# Fitting a minibinder to cytochrome P460

How can a helix grip a surface that mixes greasy side chains with exposed polar backbone? Burying the first is favorable, but burying the second costs hydrogen bonds to water. This site on bacterial cytochrome P460 presents both to a 76-residue minibinder.

Target: MKRRLTLSAAVLGVTTAFAGADQVPYPQGYRNWVHVKSMVIQEGHPLFASFGGIHHIYGNAKAIAGYEAGRFEDGAVIVFDLLEAQADGHALVEGPRKVLGVMHKDARRYAATGGWGFEGFAGGDPKQRVVGENAKTACFDCHASQAGHDYVFSRKRDR

Starting binder: SIMKDMLKEVDEKAKARGYSKKDRKRMKMNAMMTFQSLYIKELFKNKGKNLTEEEQEEAKEKAVKMTLEKFDKENQ

The two are predicted to dock like this:
């Protein structure tokens, strides 16, 4: 077995690569997942500066089971799809996408951030990651307030 | 952390101004969200590039300052 010799020659800091190197996957096909809820964030809301607009929460099957159970298993993915809100007469319609936010449950891989990997794709572009290694400060420090709900702010609909 | 220190300052200011425990909890949640939103706005400016340690500190300091200014303006 030569894997250890070839891989060890590459990096002495293996534990660091192990702990922090994994990228949160782009949620391919999320538009076909279950729609959990939506919200319009308007001027005056504390999140308006980055999250003003119309957003939709989607969840894969494991995420939906997690909303029901109050705890999310590995492989649960929650998507925060944020679009600009544009007035069209007496309607608000969706404008361009601002960011596609992703929470991906993997308790071992993302242990430092409550078992969740956090990422944002600017404009929904899979090549434009905006969180990267800033997940703790940009995302988790706020989500830590929801430790009693497995770090998730959103809830299933009652109706 | 810089956010934890900021939230402590929010709580101390709100307590000194006579706000209830329930109001202080709400104010801290609002300040936390405001900080997050302002810091993420700086990340968008970099189009997914990682900030240097200096840039991260500057962005955090700016977000704290703006959050505390907003808190003071809204919660006399």
């Amino acid at each position: 077995m030569k894997r250890r010799l070839t891989l060890s020659a590459a990096v002495l800091g293996v534990t660091t690569a192990f702990a922090g190197a994994d990228q949160v996957p782009y949620p391919q096909g999320y538009r076909n997942w279950v729609h959990v809820k939506s919200m319009v964030i308007q001027e005056g809301h504390p999140l308006f500066a980055s999250f003003g607009g119309i957003h939709h929460i989607y969840g894969n099957a494991k995420a939906i089971a997690g909303y029901e159970a109050g705890r999310f298993e590995d492989g649960a993915v929650i998507v925060f799809d944020l679009l600009e809100a544009q007035a069209d007469g007496h309607a608000l319609v969706e404008g361009p996408r601002k960011v596609l936010g992703v929470m991906h449950k993997d308790a071992r891989r993302y242990a430092a951030t409550g078992g969740w990997g956090f990422e944002g794709f600017a404009g929904g572009d899979p090549k434009q990651r905006v969180v990267g290694e800033n997940a703790k400060t940009a995302c988790f420090d706020c989500h830590a307030s929801q430790a009693g709900h497995d770090y998730v702010f959103s809830r299933k609909r009652d109706r | 952390s810089i956010m934890k220190d900021m939230l402590k300052e929010v709580d101390e200011k709100a307590k000194a101004r006579g706000y209830s425990k329930k109001d202080r909890k709400r104010m801290k949640m609002n300040a936390m969200m405001t900080f997050q939103s302002l810091y993420i706005k700086e990340l968008f400016k970099n189009k997914g590039k990682n900030l240097t340690e200096e840039e991260q500190e500057e962005a955090k300091e700016k977000a704290v300052k703006m959050t505390l200014e907003k808190f003071d303006k809204e919660n006399q």

All structures here, and all gains, losses and ties, are computed rather than measured.

The binder's second helix supplies most of the starting contacts. Each trial changes the template, meaning the best design so far. Residues belong to the binder unless marked as the target's.

## Trial 1

Q: On helix 2, M33 rests against target P46 and L47, S37 hydrogen-bonds to the backbone of target L47, A49 and S50, and F44 meets target V99 and V130. How do M33R, S37H and F44L compare with the template?

A: They probably underperform it badly. No reliable binding pose emerges. Histidine may crowd serine's backbone niche, though any of the three could be responsible.

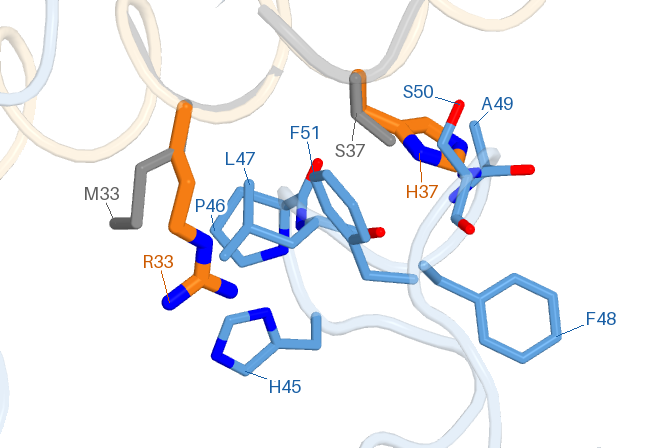
S37H and M33R, laid onto the earlier pose near target P46–F51, with old side chains gray, new ones orange and target residues blue. Throughout, dashed lines are the polar contacts of just the one model drawn; only those that persist from model to model count as bonds in the text.

## Trial 2

Q: K41's backbone bonds to target S50, and K60, on helix 3, touches target T137. With K41S and K60F, is binding tighter, looser or the same?

A: Looser, by prediction. Both contacts survive, but F35 leaves target T137 and Y39 loses its hydrogen bond to target N134, suggesting a disturbance to neighbors.

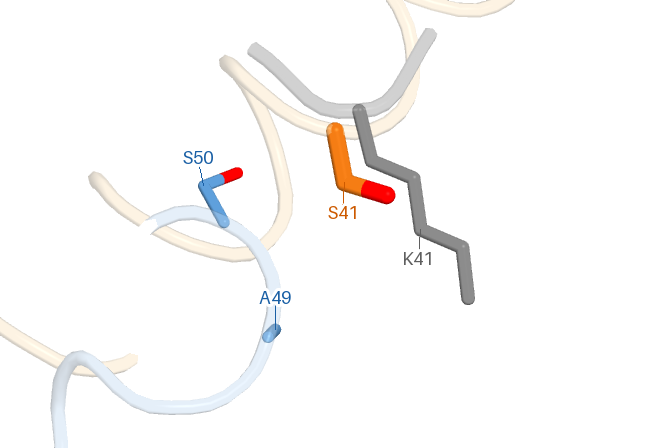
K41S beside target A49 and S50.

## Trial 3

Q: Q36 bonds to target A138's backbone and touches target C142; loop residue N50 and helix 3's K70 have no lasting contacts. If the template acquires Q36N, N50L and K70M, which way does binding move?

A: Downward, the prediction says. N36 keeps glutamine's contacts, L50 reaches target E133, and M70 grazes target G44. K60 leaves target T137, but the contacts offer no clear explanation.

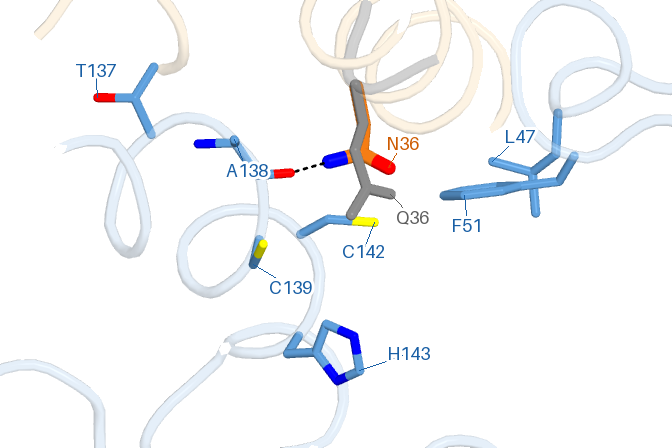
Q36N near target A138 and C142.

## Trial 4

Q: L38 grazes target A49, while I40 nestles against target S50, F51 and A138. How do L38Y and I40K fare?

A: They probably fall far short, and the model cannot place the binder reliably. Burying lysine's charge may be costly, though tyrosine's bulk could contribute.

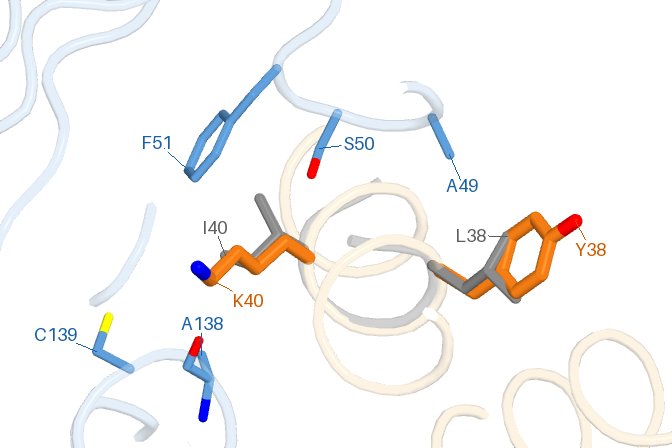
I40K and L38Y near target A49, S50, F51 and A138.

## Trial 5

Q: M32 leans on target C142, and I40 on target S50, F51 and A138. What is the verdict on M32Q with I40L?

A: Looser, as modelled. Q32 trades its contact for a hydrogen bond to target D141's backbone, and L40 loses target S50. The new bond perhaps fails to repay the lost packing.

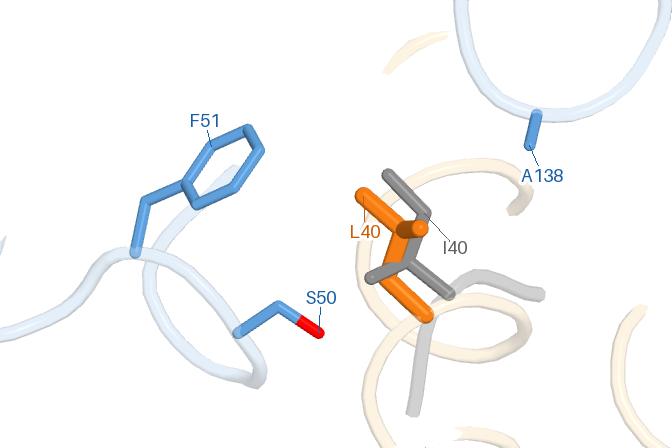
I40L beside target S50, F51 and A138.

## Trial 6

Q: K41 bonds to target S50, L43 touches target N134, and F44 covers target V99 and V130. Where would K41E, L43G and F44Y send binding?

A: Sharply downward, most likely, with no dependable pose. Glycine removes a side chain and can destabilize a helix, while tyrosine brings a hydroxyl to a greasy patch; either might matter.

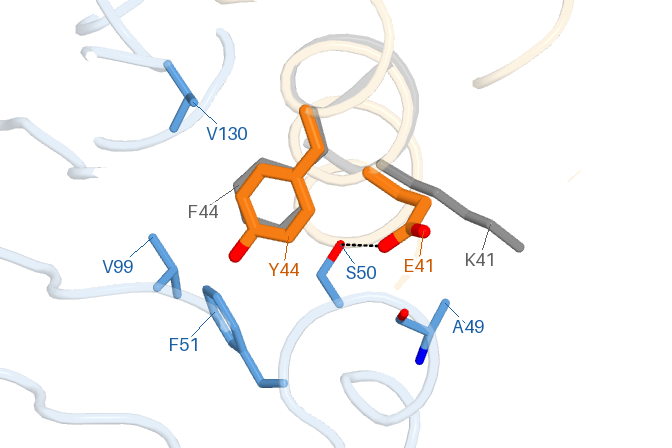
F44Y and K41E near target S50, V99 and V130.

## Trial 7

Q: M33 contacts target P46 and L47, F44 contacts target V99 and V130, and loop residue K47 brushes target Q128. How do M33V, F44I and K47S compare?

A: They probably do far worse. The pose becomes uncertain. Valine and isoleucine remain hydrophobic, but may lack the reach of the residues they replace.

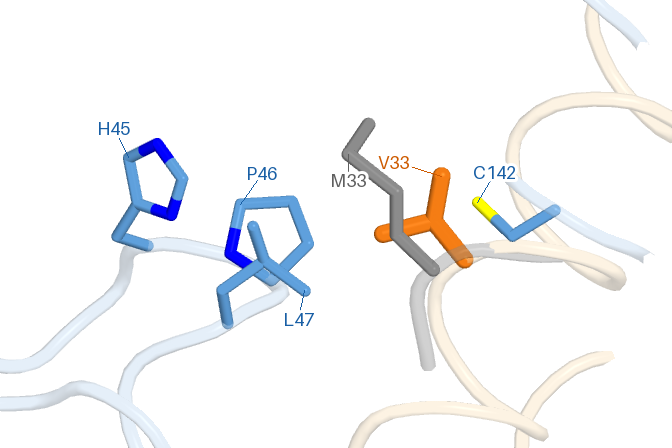
M33V near target P46 and L47.

## Trial 8

Q: N30, on helix 2, sits against target P46, and I40 against target S50, F51 and A138. Do N30L and I40V tighten binding, loosen it or leave it alone?

A: They are predicted to loosen it. V40 keeps the same partners, L30 only skims target P46, and the binder shifts. The smaller valine may fill its space less well.

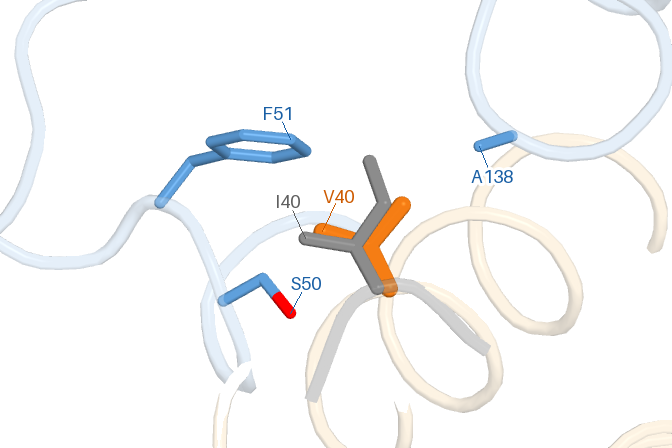
I40V beside target S50, F51 and A138.

## Trial 9

Q: Again I40 touches target S50, F51 and A138, while N50 has no regular partner. Which way would I40F and N50K move binding?

A: Upward, most likely. F40 gives up target A138 but spans target S50, F51, V99, V130 and V131, apparently filling a broad hydrophobic pocket. K50 forms a salt bridge with target E133, so credit cannot be assigned. Both changes enter the template.

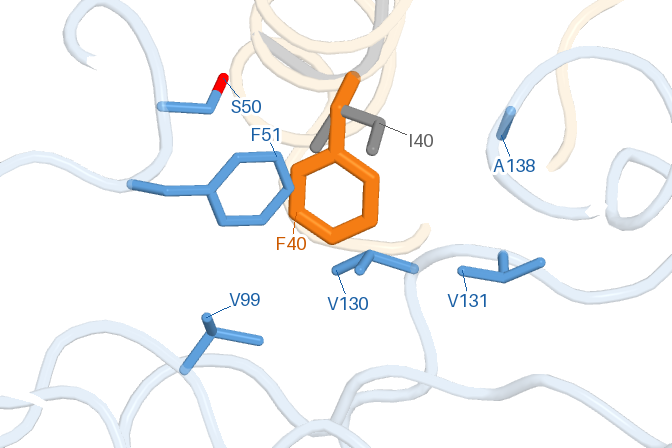
I40F among target S50, F51, V99, V130, V131 and A138.

## Trial 10

Q: K41 holds target S50 through its backbone, and L43 lies against target N134. How do K41T and L43Y measure up?

A: They probably underperform by a wide margin. T41 adds packing against target A49 and S50, and Y43 reaches target V130 and hydrogen-bonds to target N134. Yet F40 loses target V99, S37 loses target F51, and F35 loses target T137. The additions may unseat the helix.

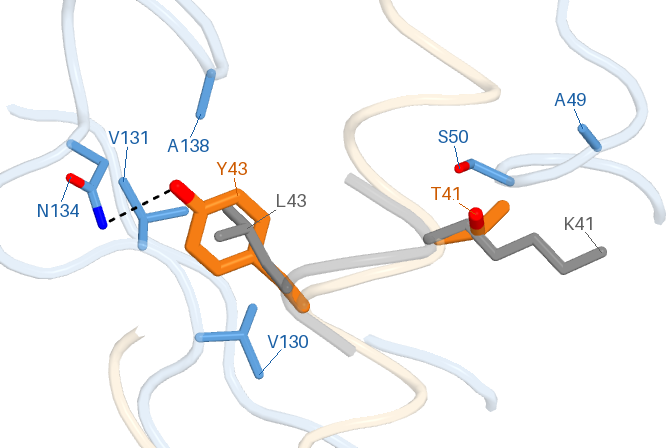
L43Y and K41T near target A49, S50, V130 and N134.

## Trial 11

Q: S37 bonds to the backbone of target L47, A49 and S50, and touches target L47 and F51. What is the verdict on S37T alone?

A: Much looser, by prediction. T37 gains a bond to target S50 but loses the one to target A49's backbone, and F40 slips off target V99. One extra methyl group seems too much for this niche.

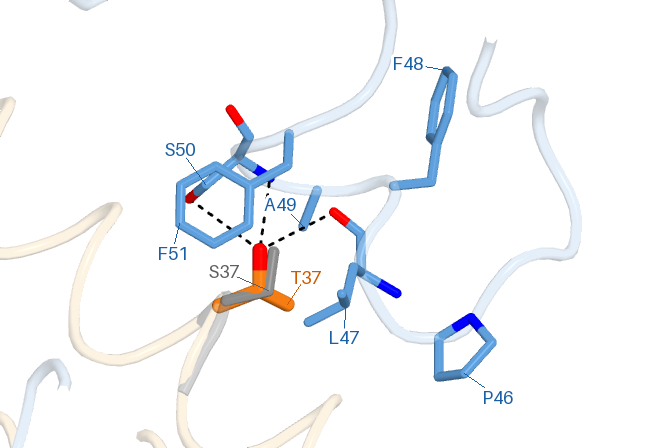
S37T beside target L47, A49, S50 and F51.

## Trial 12

Q: Q36 bonds to target A138's backbone and touches target C142, while F40 fills its pocket. Where would Q36R and F40M take binding?

A: Far downward, the model suggests. R36 loses the hydrogen bond, and M40 retains only target F51. A flexible chain probably cannot replace the ring's broad face.

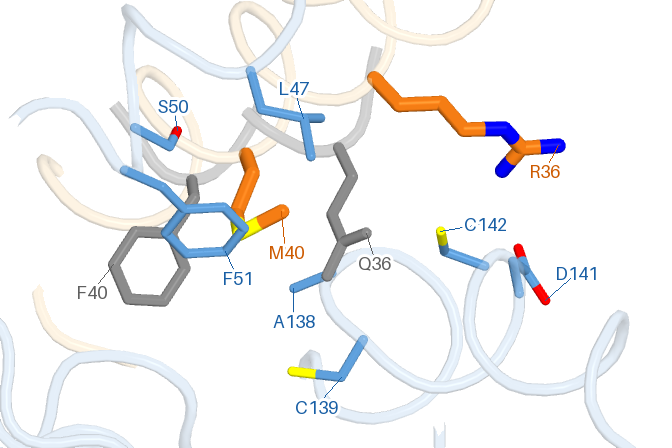
F40M and Q36R near target F51, A138 and C142.

## Trial 13

Q: M32 touches target C142, S37 bonds to the target backbone around A49, and K41 bonds to target S50. How do M32V, S37K and K41E compare?

A: They probably perform far worse, and no trustworthy pose remains. Lysine is a likely misfit where even threonine seems too large, although it is not tested alone.

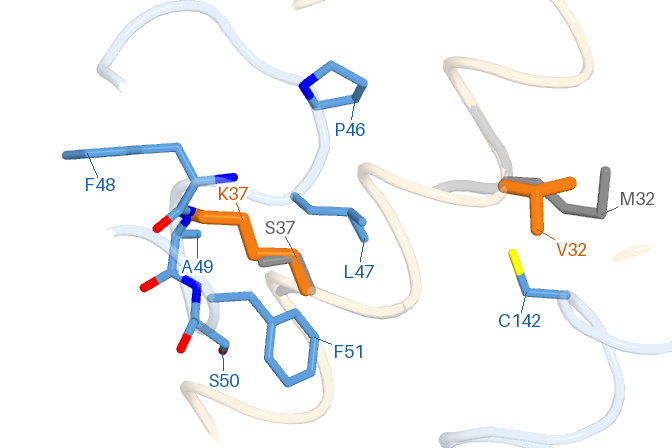
S37K and M32V, laid onto the earlier pose near target L47–F51 and C142.

## Trial 14

Q: F35, on helix 2, and K60 both touch target T137, and K41 bonds to target S50. Are F35W, K41T and K60Q tighter, looser or the same?

A: Looser, as computed. All three keep their partners, and T41 adds a bond to target S50. However, F40 loses target V131 and F44 loses target V99, which may outweigh that gain.

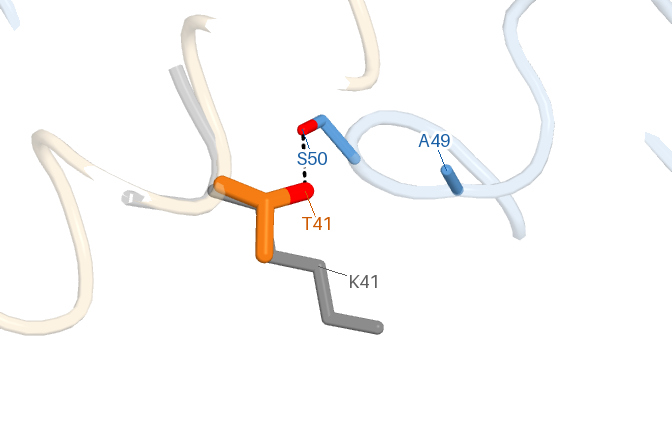
K41T beside target A49 and S50.

## Trial 15

Q: S37 occupies its backbone niche, while Y39 bonds to target N134 and rests on target T137 and A138. Which way would S37M and Y39I move binding?

A: Steeply downward, most likely. The model finds no convincing placement. Both changes remove a hydroxyl, and methionine probably overfills serine's space.

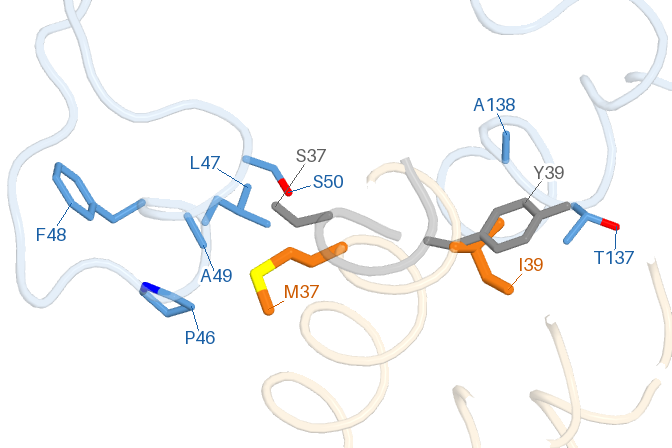
S37M and Y39I near target L47–S50, T137 and A138.

## Trial 16

Q: Q36 bonds to target A138's backbone, and F40 reaches from target F51 to V131. How do Q36E and F40R fare?

A: They probably underperform the template. E36 touches only target C142, without the bond. R40 bonds to target S50 and keeps target F51 but abandons the valines, plausibly because charge suits them poorly.

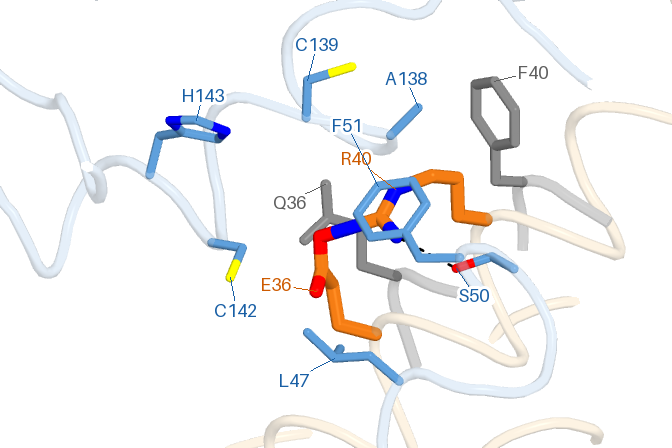
F40R and Q36E near target S50, F51, A138 and C142.

## Trial 17

Q: M32 lies against target C142. What is the verdict on M32S alone?

A: Tighter, by prediction. S32 hardly reaches target C142, but M33 gains target F153, G48's backbone bonds to target N134, and K70 bonds to target G44's backbone. K50's salt bridge disappears, as do F44's contact with target V130 and K60's with target T137. A small side chain may let the binder settle differently. M32S joins the template.

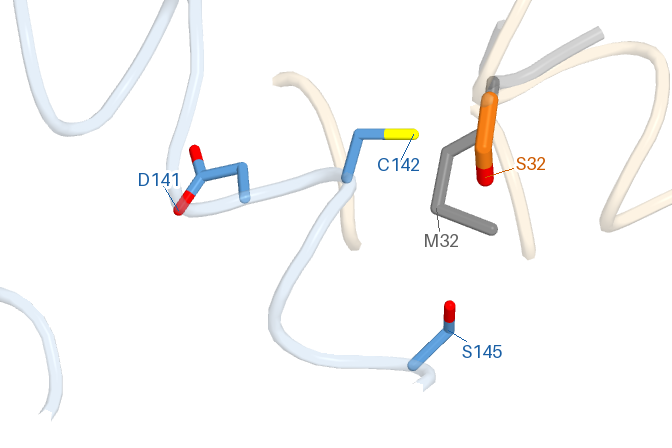
M32S near target D141, C142 and S145.

## Trial 18

Q: Q36 bonds to target A138's backbone and touches target C142, K41 touches target A49 and bonds to target S50, and helix 3's Q56 grazes target T137. Where would Q36S, K41L and Q56R send binding?

A: Upward, the prediction says. S36 only brushes target T137, A138 and C142, L41 keeps just the backbone bond, and R56 has no persistent partner. These thinner contacts do not explain the gain. All three changes are carried forward.

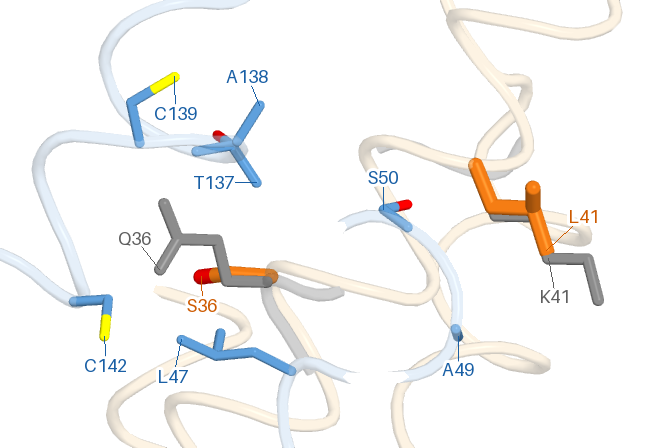
Q36S and K41L near target A49, S50, A138 and C142.

## Trial 19

Q: S32 and S36 both skim target C142, and L41's backbone bonds to target S50. How do S32Y, S36V and L41M compare?

A: They probably fall far below the template, with no reliable pose. Added bulk at 32 and 36 may hold the helix off the target.

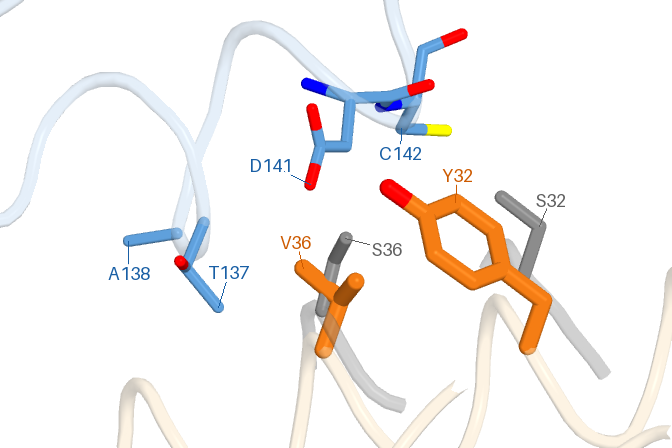
S32Y and S36V near target T137, A138, D141 and C142.

## What this target wants

The best design comes from trial 18 and carries M32S, Q36S, I40F, K41L, N50K and Q56R. It is predicted to bind far better than the start, with a confidently modelled interface.

Final binder: SIMKDMLKEVDEKAKARGYSKKDRKRMKMNASMTFSSLYFLELFKNKGKKLTEEEREEAKEKAVKMTLEKFDKENQ

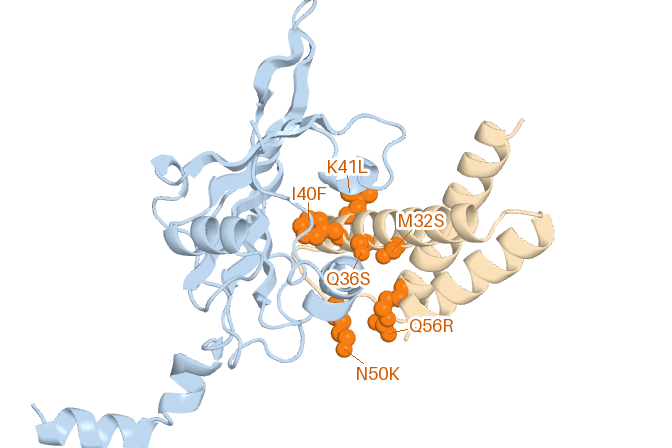
The final complex, with the target pale blue, the binder pale orange and side chains that differ from the start as orange spheres.

The predictions favor an interface carried by helix 2, with serine at 37 bonding to the backbone of target L47, A49 and S50, and phenylalanine at 40 spanning target F51, V99, V130 and V131. Around them, they favor keeping M33 against target P46, L47 and F153, F35 and Y39 against target T137, L43 against target N134, and F44 against target A122, although these positions are only changed in combination. Facing target C142, they favor small serines at 32 and, less certainly, 36.

They disfavor anything larger than serine at 37, charged or smaller replacements for F40, bulk at 32, and new hydrogen bonds that come at the expense of hydrophobic packing.